Designing a minibinder against a DUF4251 domain-containing protein

A site built mostly from β-strands poses an awkward chemical problem. Its backbone groups are largely occupied with one another, so a binder must work mainly with the side chains, which here mix nonpolar, polar and charged groups. Covering a nonpolar group releases water favorably, whereas covering a polar one has a cost unless its hydrogen bonds are replaced.

The target was a DUF4251 domain-containing protein from unclassified Chitinophagaceae, and the binder was a helical miniprotein of 71 residues. Every structure and effect reported here rests on a computer prediction of the interface, not on measurement.

The target sequence, possibly one domain of the protein, was: MKKSSIILSLFLMATLYISAQDSTSVEAMVNAKNFSFKPHTAMLLGGGVRQLTGGFELKVSKDKLIVYLPYFGRAYSAPLDPSRGALDFTSKSFLYEATERKKGGYDVIIRPKDGSDVQQMVLLISESGSASLQINSNNRQPISYNGVISR

The starting binder was: SPEEEALAARFDRLLPLFEEIVATSPSFNEFMVRFNRNLGEALRRAGFGPDTPAEWTEAKRRVVDAWDDAQ

Co-folded model of the target and the binder:
């Protein structure tokens, strides 16, 4: 009951402390506005599914939205520069509305307010962190992505 | 209003078109792939117009709710 019990108790408390500080749950990430969405698939309405390589991301933080997503739909005023085809911008002013679904998971609506061509992003997140992102734009055909949420 | 009733009727026609996909998809990722693949035709059959992104977004939310309910 002496030194061994104290060491075991301290170890048990340390493991609980470490577990309690892991805020990787979908609820914690969504409520803190602290997560990335990384797409693995992109789709057009009624179109085919395309697999994506890594390096694309939607990063959400309290004061900043960082967007780097591939685009291959029709643009109504398409740029001649191919590097300008992607959704590639940062917003420092945006609306963020998160709603928990009845069976768990979240619907997150994001609207950039600082002159972006993107009108609305709708992110449907399951409890497992699998997610679907739809982007509606003023000058581009809507596009959807499947991916995962993480910190 | 008649406009609201017509819209509700279009959503009521839409949801049954996804019943098999909701019942048979083994994961959220597979469900979303099959959903997106079939959405355009389902919208046409339910009576939605081609240029209604707000209604398209709401349709997606309702079908995802049906998926959640089936889990």
């Amino acid at each position: 009951m002496k030194k061994s019990s104290i060491i075991l108790s301290l170890f048990l408390m340390a493991t609980l402390y470490i577990s309690a500080q892991d805020s990787t749950s979908v609820e914690a990430m969504v409520n803190a506005k602290n997560f990335s969405f990384k797409p693995h698939t992109a789709m057009l309405l009624g179109g085919g599914v395309r697999q994506l390589t890594g390096g694309f991301e939607l990063k959400v933080s309290k004061d900043k939205l960082i967007v780097y997503l591939p685009y291959f739909g029709r643009a109504y005023s398409a740029p001649l520069d191919p590097s300008r085809g992607a959704l590639d911008f940062t917003s420092k002013s945006f609306l963020y509305e998160a709603t928990e679904r009845k069976k768990g998971g979240y619907d997150v609506i994001i609207r950039p307010k600082d002159g972006s061509d993107v009108q609305q992003m709708v992110l449907l997140i399951s409890e497992s962190g699998s997610a679907s992102l739809q982007i509606n734009s003023n000058n581009r055909q809507p596009i959807s992505y499947n991916g995962v949420i993480s910190r | 209003s008649p406009e609201e009733e017509a819209l509700a009727a279009r959503f009521d026609r839409l949801l049954p078109l996804f019943e098999e996909i909701v019942a048979t998809s083994p994961s959220f990722n597979e469900f979303m792939v099959r959903f997106n693949r079939n959405l355009g035709e389902a919208l046409r059959r339910a009576g939605f117009g081609p240029d209604t992104p707000a209604e398209w977004t709401e349709a997606k939310r309702r079908v995802v709710d049906a998926w959640d309910d089936a889990q």

Each trial made substitutions in the best design so far and was compared with it. At the outset this was the starting binder, which could not be placed on the target with confidence.

Trial 1 made N29F/R61K, in the binder's second and third helices, where neither original residue had an assignable partner. The pair came out behind in the prediction. An amide had become an aromatic ring and one positive side chain had replaced another, but the placement stayed too uncertain to suggest a cause.

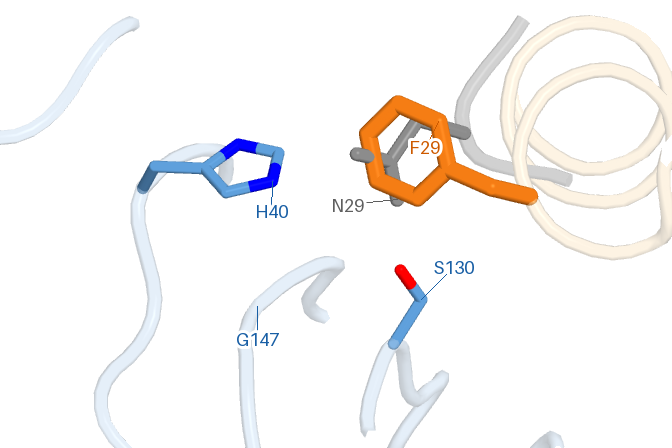
Binder substitution N29F, with the old side chain gray, the new one orange, and target His40, Ser130 and Gly147 blue. These views use one predicted model apiece and draw its polar contacts as dashes; the text counts only contacts that most of the models share.

Trial 2, N36R/P53M, added a positive charge to helix 2 and replaced a rigid proline in helix 3 with flexible methionine. The predicted effect was negative, and again there were no dependable contacts to interpret.

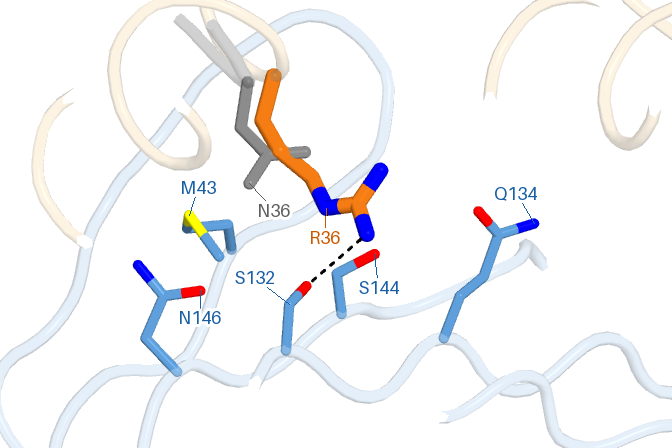
N36R, shown with target Met43, Ser132, Gln134, Ser144 and Asn146.

In trial 3, W56L/R61T shrank two large side chains on helix 3, removing an aromatic ring and a charge. The calculation disfavored the pair, and the binder's position remained unresolved.

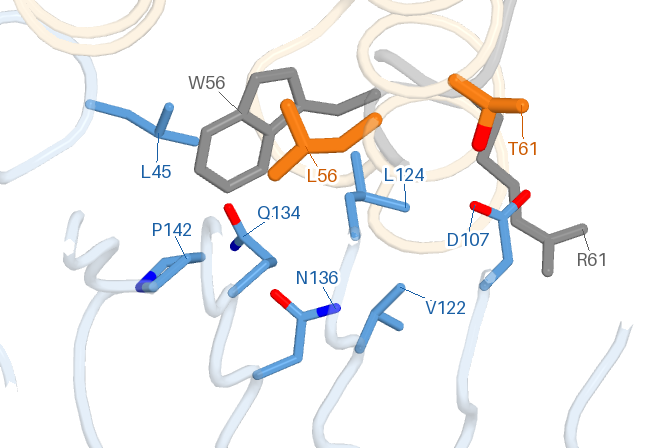
W56L/R61T, shown with target Leu45, Asp107, Val122, Leu124, Gln134 and Pro142.

Trial 4 tested F28V/L39Q, which reduced the nonpolar bulk of helix 2. It was computed to be unfavorable. Poorer packing within the binder was one possibility, but no reliable complex emerged to support an explanation.

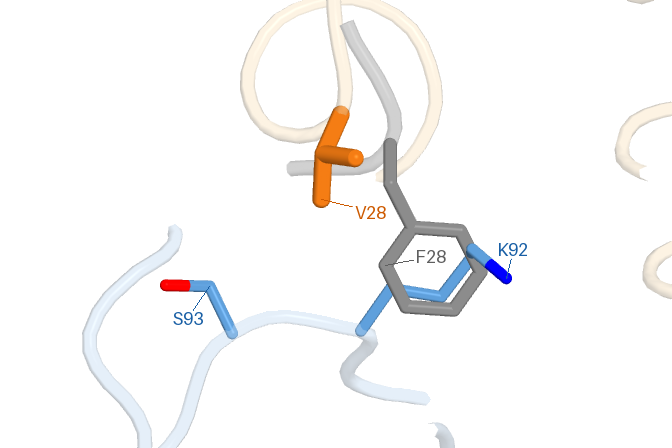
F28V with target Lys92 and Ser93, the old binder overlaid on the new pose.

Trial 5 made R61Q alone, exchanging a charged side chain for a neutral amide. It came out behind, still without a settled placement. Arginine was thus preferred to glutamine here, for reasons the structures did not reveal.

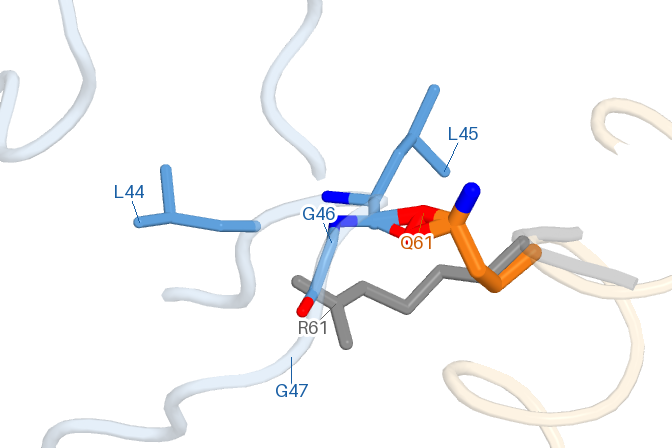
R61Q with target Leu44, Leu45, Gly46 and Gly47, the old binder overlaid on the new pose.

Trial 6, V33M/W56K, lengthened a nonpolar side chain on helix 2 and put a charge in place of the indole ring at binder position 56. The combination was disfavored by the calculation, and its contacts could not be trusted.

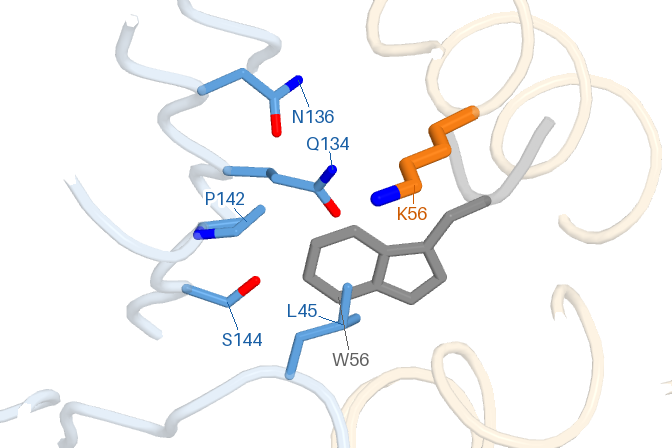
W56K, shown with target Leu45, Gln134, Asn136, Pro142 and Ser144.

In trial 7, D68W replaced a small acid near the end of helix 3 with a large aromatic residue. The prediction was essentially unchanged and the docking still doubtful, so the substitution was not kept.

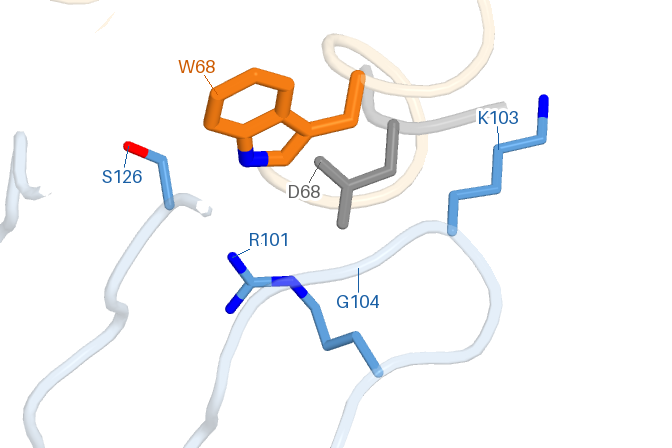
D68W, shown with target Arg101, Lys103, Gly104 and Ser126.

Trial 8 made F28I/L39M, reshaping two side chains of helix 2 while keeping both nonpolar. Its predicted effect was negative, with no well-defined interface to show which substitution was responsible.

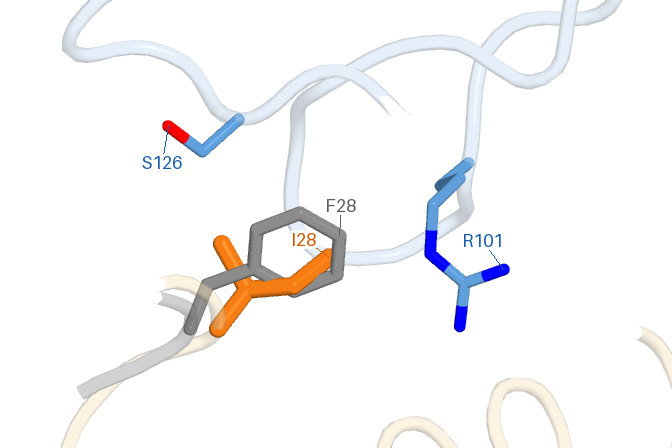
F28I with target Arg101 and Ser126, the old binder superimposed on the new pose.

Trial 9, D68T, exchanged the binder's aspartate for neutral, β-branched threonine. This was computed to be unfavorable. Threonine is a modest helix former, but with the placement unresolved the cause remained open.

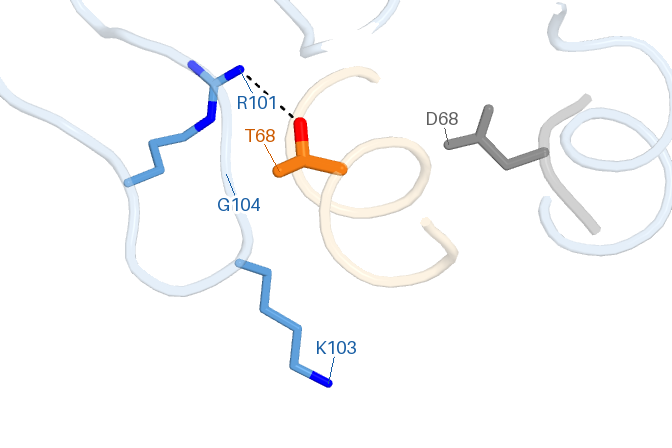
D68T with target Arg101, Lys103 and Gly104, the old binder superimposed on the new pose.

Trial 10 introduced D51M/T57I, replacing polar residues in a loop and in helix 3, neither with established contacts, by nonpolar ones. The design came out far ahead in the prediction and now had a well-defined position on the target. Binder Met51 lay against target Leu45, and binder Ile57 against target Val122 and Gln134. Covering the leucine and valine with nonpolar side chains probably cost less than burying a carboxylate and a hydroxyl there, although the two contributions could not be separated. Both substitutions were carried forward.

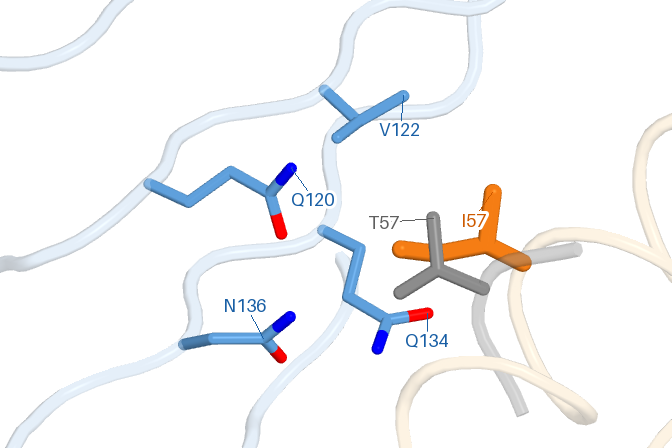
T57I, shown with target Gln120, Val122, Gln134 and Asn136.

Trial 11 made V64I/D68S. Binder Val64 had rested against target Arg101, while binder Asp68 had touched and hydrogen-bonded to target Ser126. The pair came out about level in the prediction and was not kept. Binder Ile64 reached target Leu124, but the new serine only grazed target Ser126. Elsewhere, helix 2 gained hydrogen bonds to target Asn146 and the Gly46 backbone, while some packing against target Thr41, Leu44 and Leu45 disappeared. Gains and losses may have cancelled.

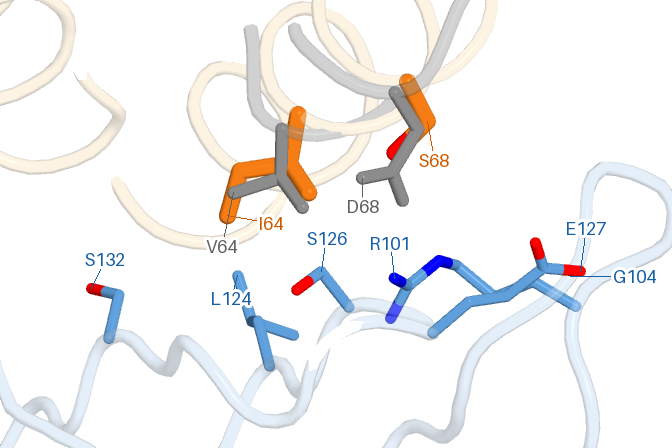
V64I/D68S, shown with target Arg101, Leu124, Ser126 and Ser132.

Trial 12 tested V64I/W67Y, again starting with binder Val64 against target Arg101, and with binder Trp67 making no lasting contact. The calculation favored this pair, and it became the best design so far. Binder Ile64 met target Leu124, while binder Tyr67 also lacked a steady partner. Among other shifts, binder Lys60 gained a hydrogen bond to target Ser132. Isoleucine's extra carbon plausibly improved the nonpolar fit, this time with binder Asp68 retained, but an indirect effect of the tyrosine could not be excluded.

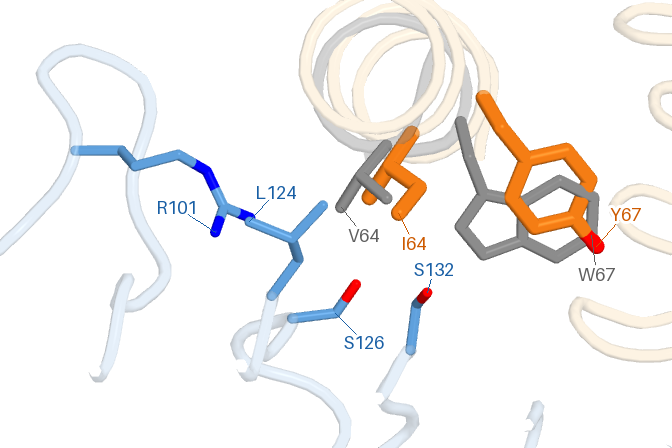
V64I/W67Y, shown with target Arg101, Leu124, Ser126 and Ser132.

In trial 13, N29P replaced the binder asparagine that hydrogen-bonded to target Thr41. The predicted effect was strongly negative. The proline made only glancing contact with target Ser130. Its ring cannot reproduce the hydrogen bonding of a side-chain amide, which was the likely loss, and it may also have constrained the start of helix 2.

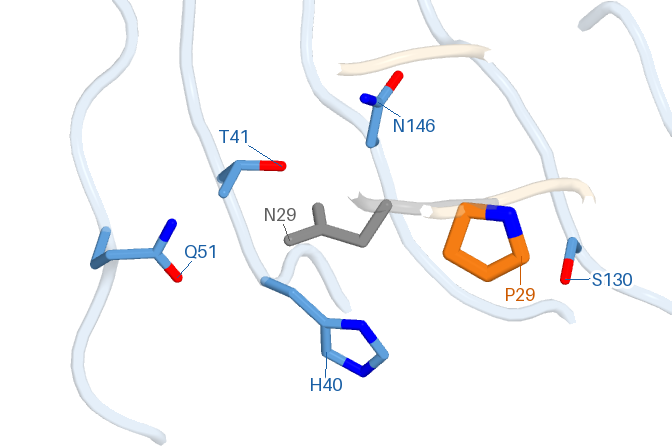
N29P, shown with target His40, Thr41, Ser130 and Asn146.

Trial 14 made N29H/M32I, altering that same asparagine along with binder Met32, which lay against target Asn146. The design fell far behind in the prediction. Binder His29 touched and hydrogen-bonded to target His40 instead of Thr41, and binder Ile32 kept the contact with target Asn146. Farther off, binder Asp68 lost its bond to target Ser126. A different hydrogen bond may have been a poor replacement for the original, though a β-branched residue in the helix could also have contributed.

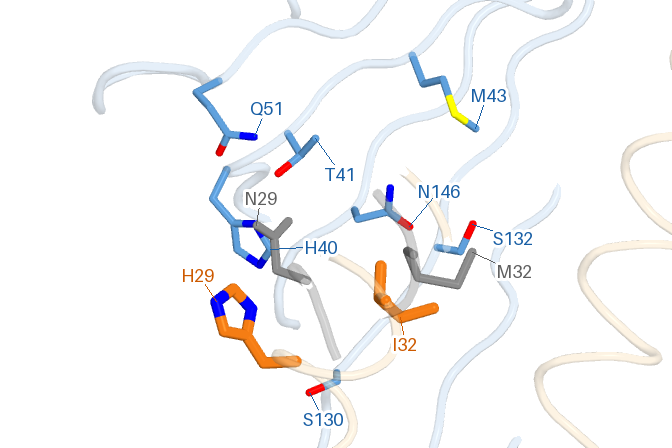
N29H/M32I, shown with target His40, Thr41, Met43 and Asn146.

Trial 15, K60F, changed a binder lysine that hydrogen-bonded to target Ser132, Gln134 and Ser144. It was computed to be highly unfavorable. The phenylalanine settled against target Met43 and Gln134, while binder Trp56 lost its packing with both, and the backbone of binder Pro53 lost its bond to that glutamine. The ring probably covered polar groups without satisfying them and disturbed its neighbors as well.

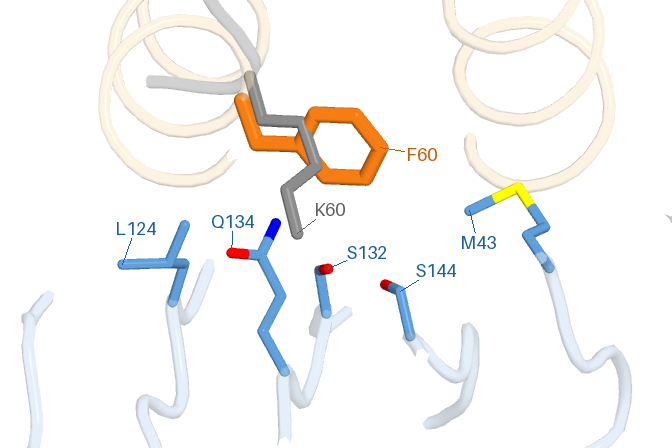
K60F with target Met43, Ser132, Gln134 and Ser144, the old binder overlaid on the new pose.

Trial 16 made N36Q. Binder Asn36 had touched target Met43 and hydrogen-bonded to the backbone of target Leu44. The predicted effect was positive, and the substitution was carried forward. Glutamine preserved both interactions and also reached target Val49. Binder Pro53 gained contact with target Leu45, though binder Lys60 gave up its bond to target Ser132. The added methylene seems to have extended the packing while keeping the amide available to the target backbone.

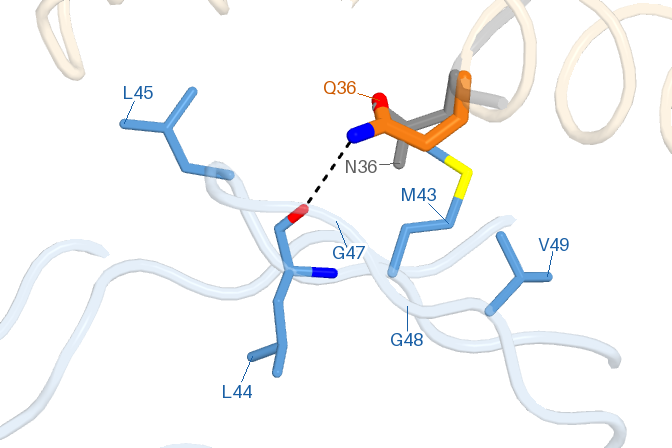
N36Q, shown with target Met43, Leu44, Leu45 and Val49.

In trial 17, M51Y/T52E changed two binder loop residues that by now only brushed target Leu45. The pair was disfavored by the calculation. Binder Tyr51 packed against that leucine, but binder Pro53 lost its own contact with it, and binder Glu52 found no consistent partner. One contact may simply have displaced another, with an unpaired charge added near a nonpolar patch.

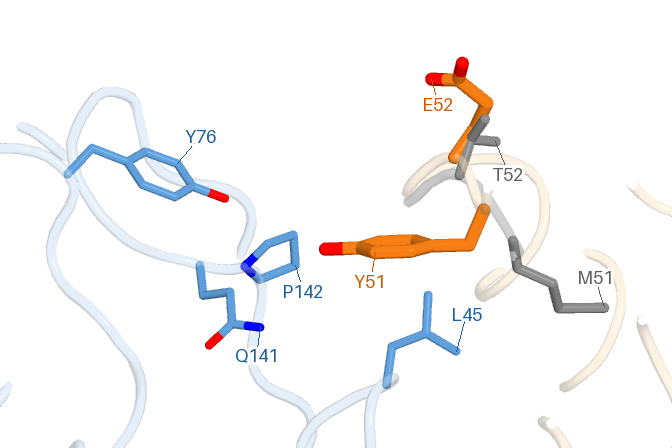
M51Y/T52E, shown with target Leu45, Tyr76, Gln141 and Pro142.

Trial 18 tested W56F. Binder Trp56 had spread across target Met43, Leu44, Leu45, Gln134, Pro142, Ile143 and Ser144. The variant came out behind in the prediction. Phenylalanine retained only target Leu45, and binder Arg61 lost contact with target Leu124. The smaller ring apparently could not span this broad patch. The earlier leucine and lysine variants fit that reading, although each came with a second substitution.

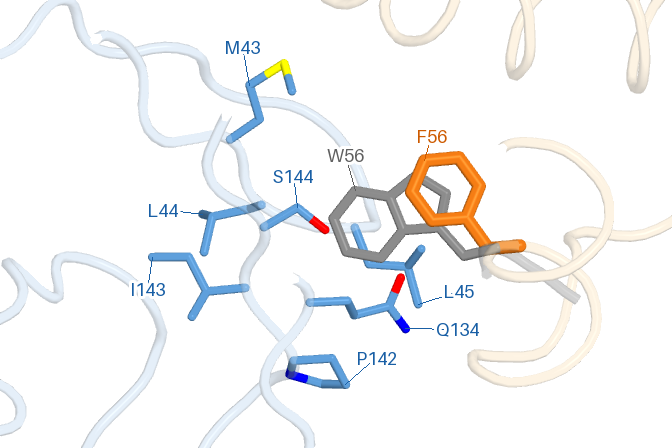
W56F, shown with target Met43, Leu44, Leu45, Gln134, Pro142, Ile143 and Ser144.

Trial 19 made N29D/I64M, where binder Asn29 had bonded to target Thr41 and binder Ile64 had rested on target Leu124. The calculation strongly disfavored it. Yet binder Asp29 hydrogen-bonded to target Thr41 and Asn146, and binder Met64 touched target Arg101 and Leu124, so the local contacts did not explain the result. Possible costs included partly burying a charge and ordering a flexible methionine. Binder Pro53 and Arg61 also lost their packing against target Leu45 and Arg101, respectively.

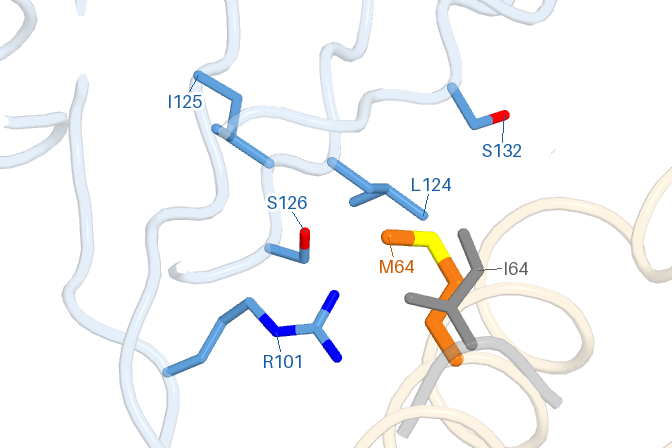
I64M, shown with target Arg101, Leu124, Ile125, Ser126 and Ser132.

The best design overall was that of trial 16, carrying N36Q/D51M/T57I/V64I/W67Y. It came out far ahead of the starting binder in the prediction, with a confidently modelled interface.

Its sequence was: SPEEEALAARFDRLLPLFEEIVATSPSFNEFMVRFQRNLGEALRRAGFGPMTPAEWIEAKRRVIDAYDDAQ

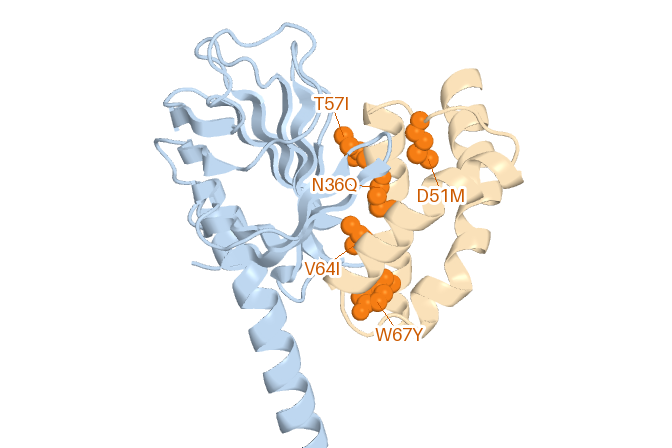
The final complex, with the target pale blue, the binder pale orange, and side chains that differ from the start as orange spheres.

For this target, the predictions favor a binder that matches nonpolar patches with nonpolar side chains and supplies hydrogen-bond partners between them. On helix 3, that means a broad tryptophan at position 56 over the target patch around Met43, Leu45 and Pro142, and a lysine at 60 to donate hydrogen bonds to target Gln134 and Ser144. Isoleucines at binder positions 57 and 64 suit target Val122 and Leu124, although each arrived with another substitution, Met51 and Tyr67 respectively, whose share is unknown. In the final model, binder Arg61, Asp65 and Asp69 form salt bridges with target Asp107, Arg101 and Lys103, in that order, and binder Asp68 bonds to target Ser126. None of these four was varied alone once the binder had a defined placement.

On helix 2, the predictions favor neutral amides: asparagine at 29 for target Thr41, and glutamine at 36 to reach target Val49 while bonding to the target's Leu44 backbone. Binder Phe28, Met32 and Val33 provide the surrounding packing. The changes to avoid are a smaller side chain at binder position 56, a nonpolar ring at 60 and proline at 29, where the other replacements, all tried in pairs, were also disfavored. Extra contacts alone did not ensure a better prediction, so a new one is best weighed against the hydrogen bonds and packing it displaces.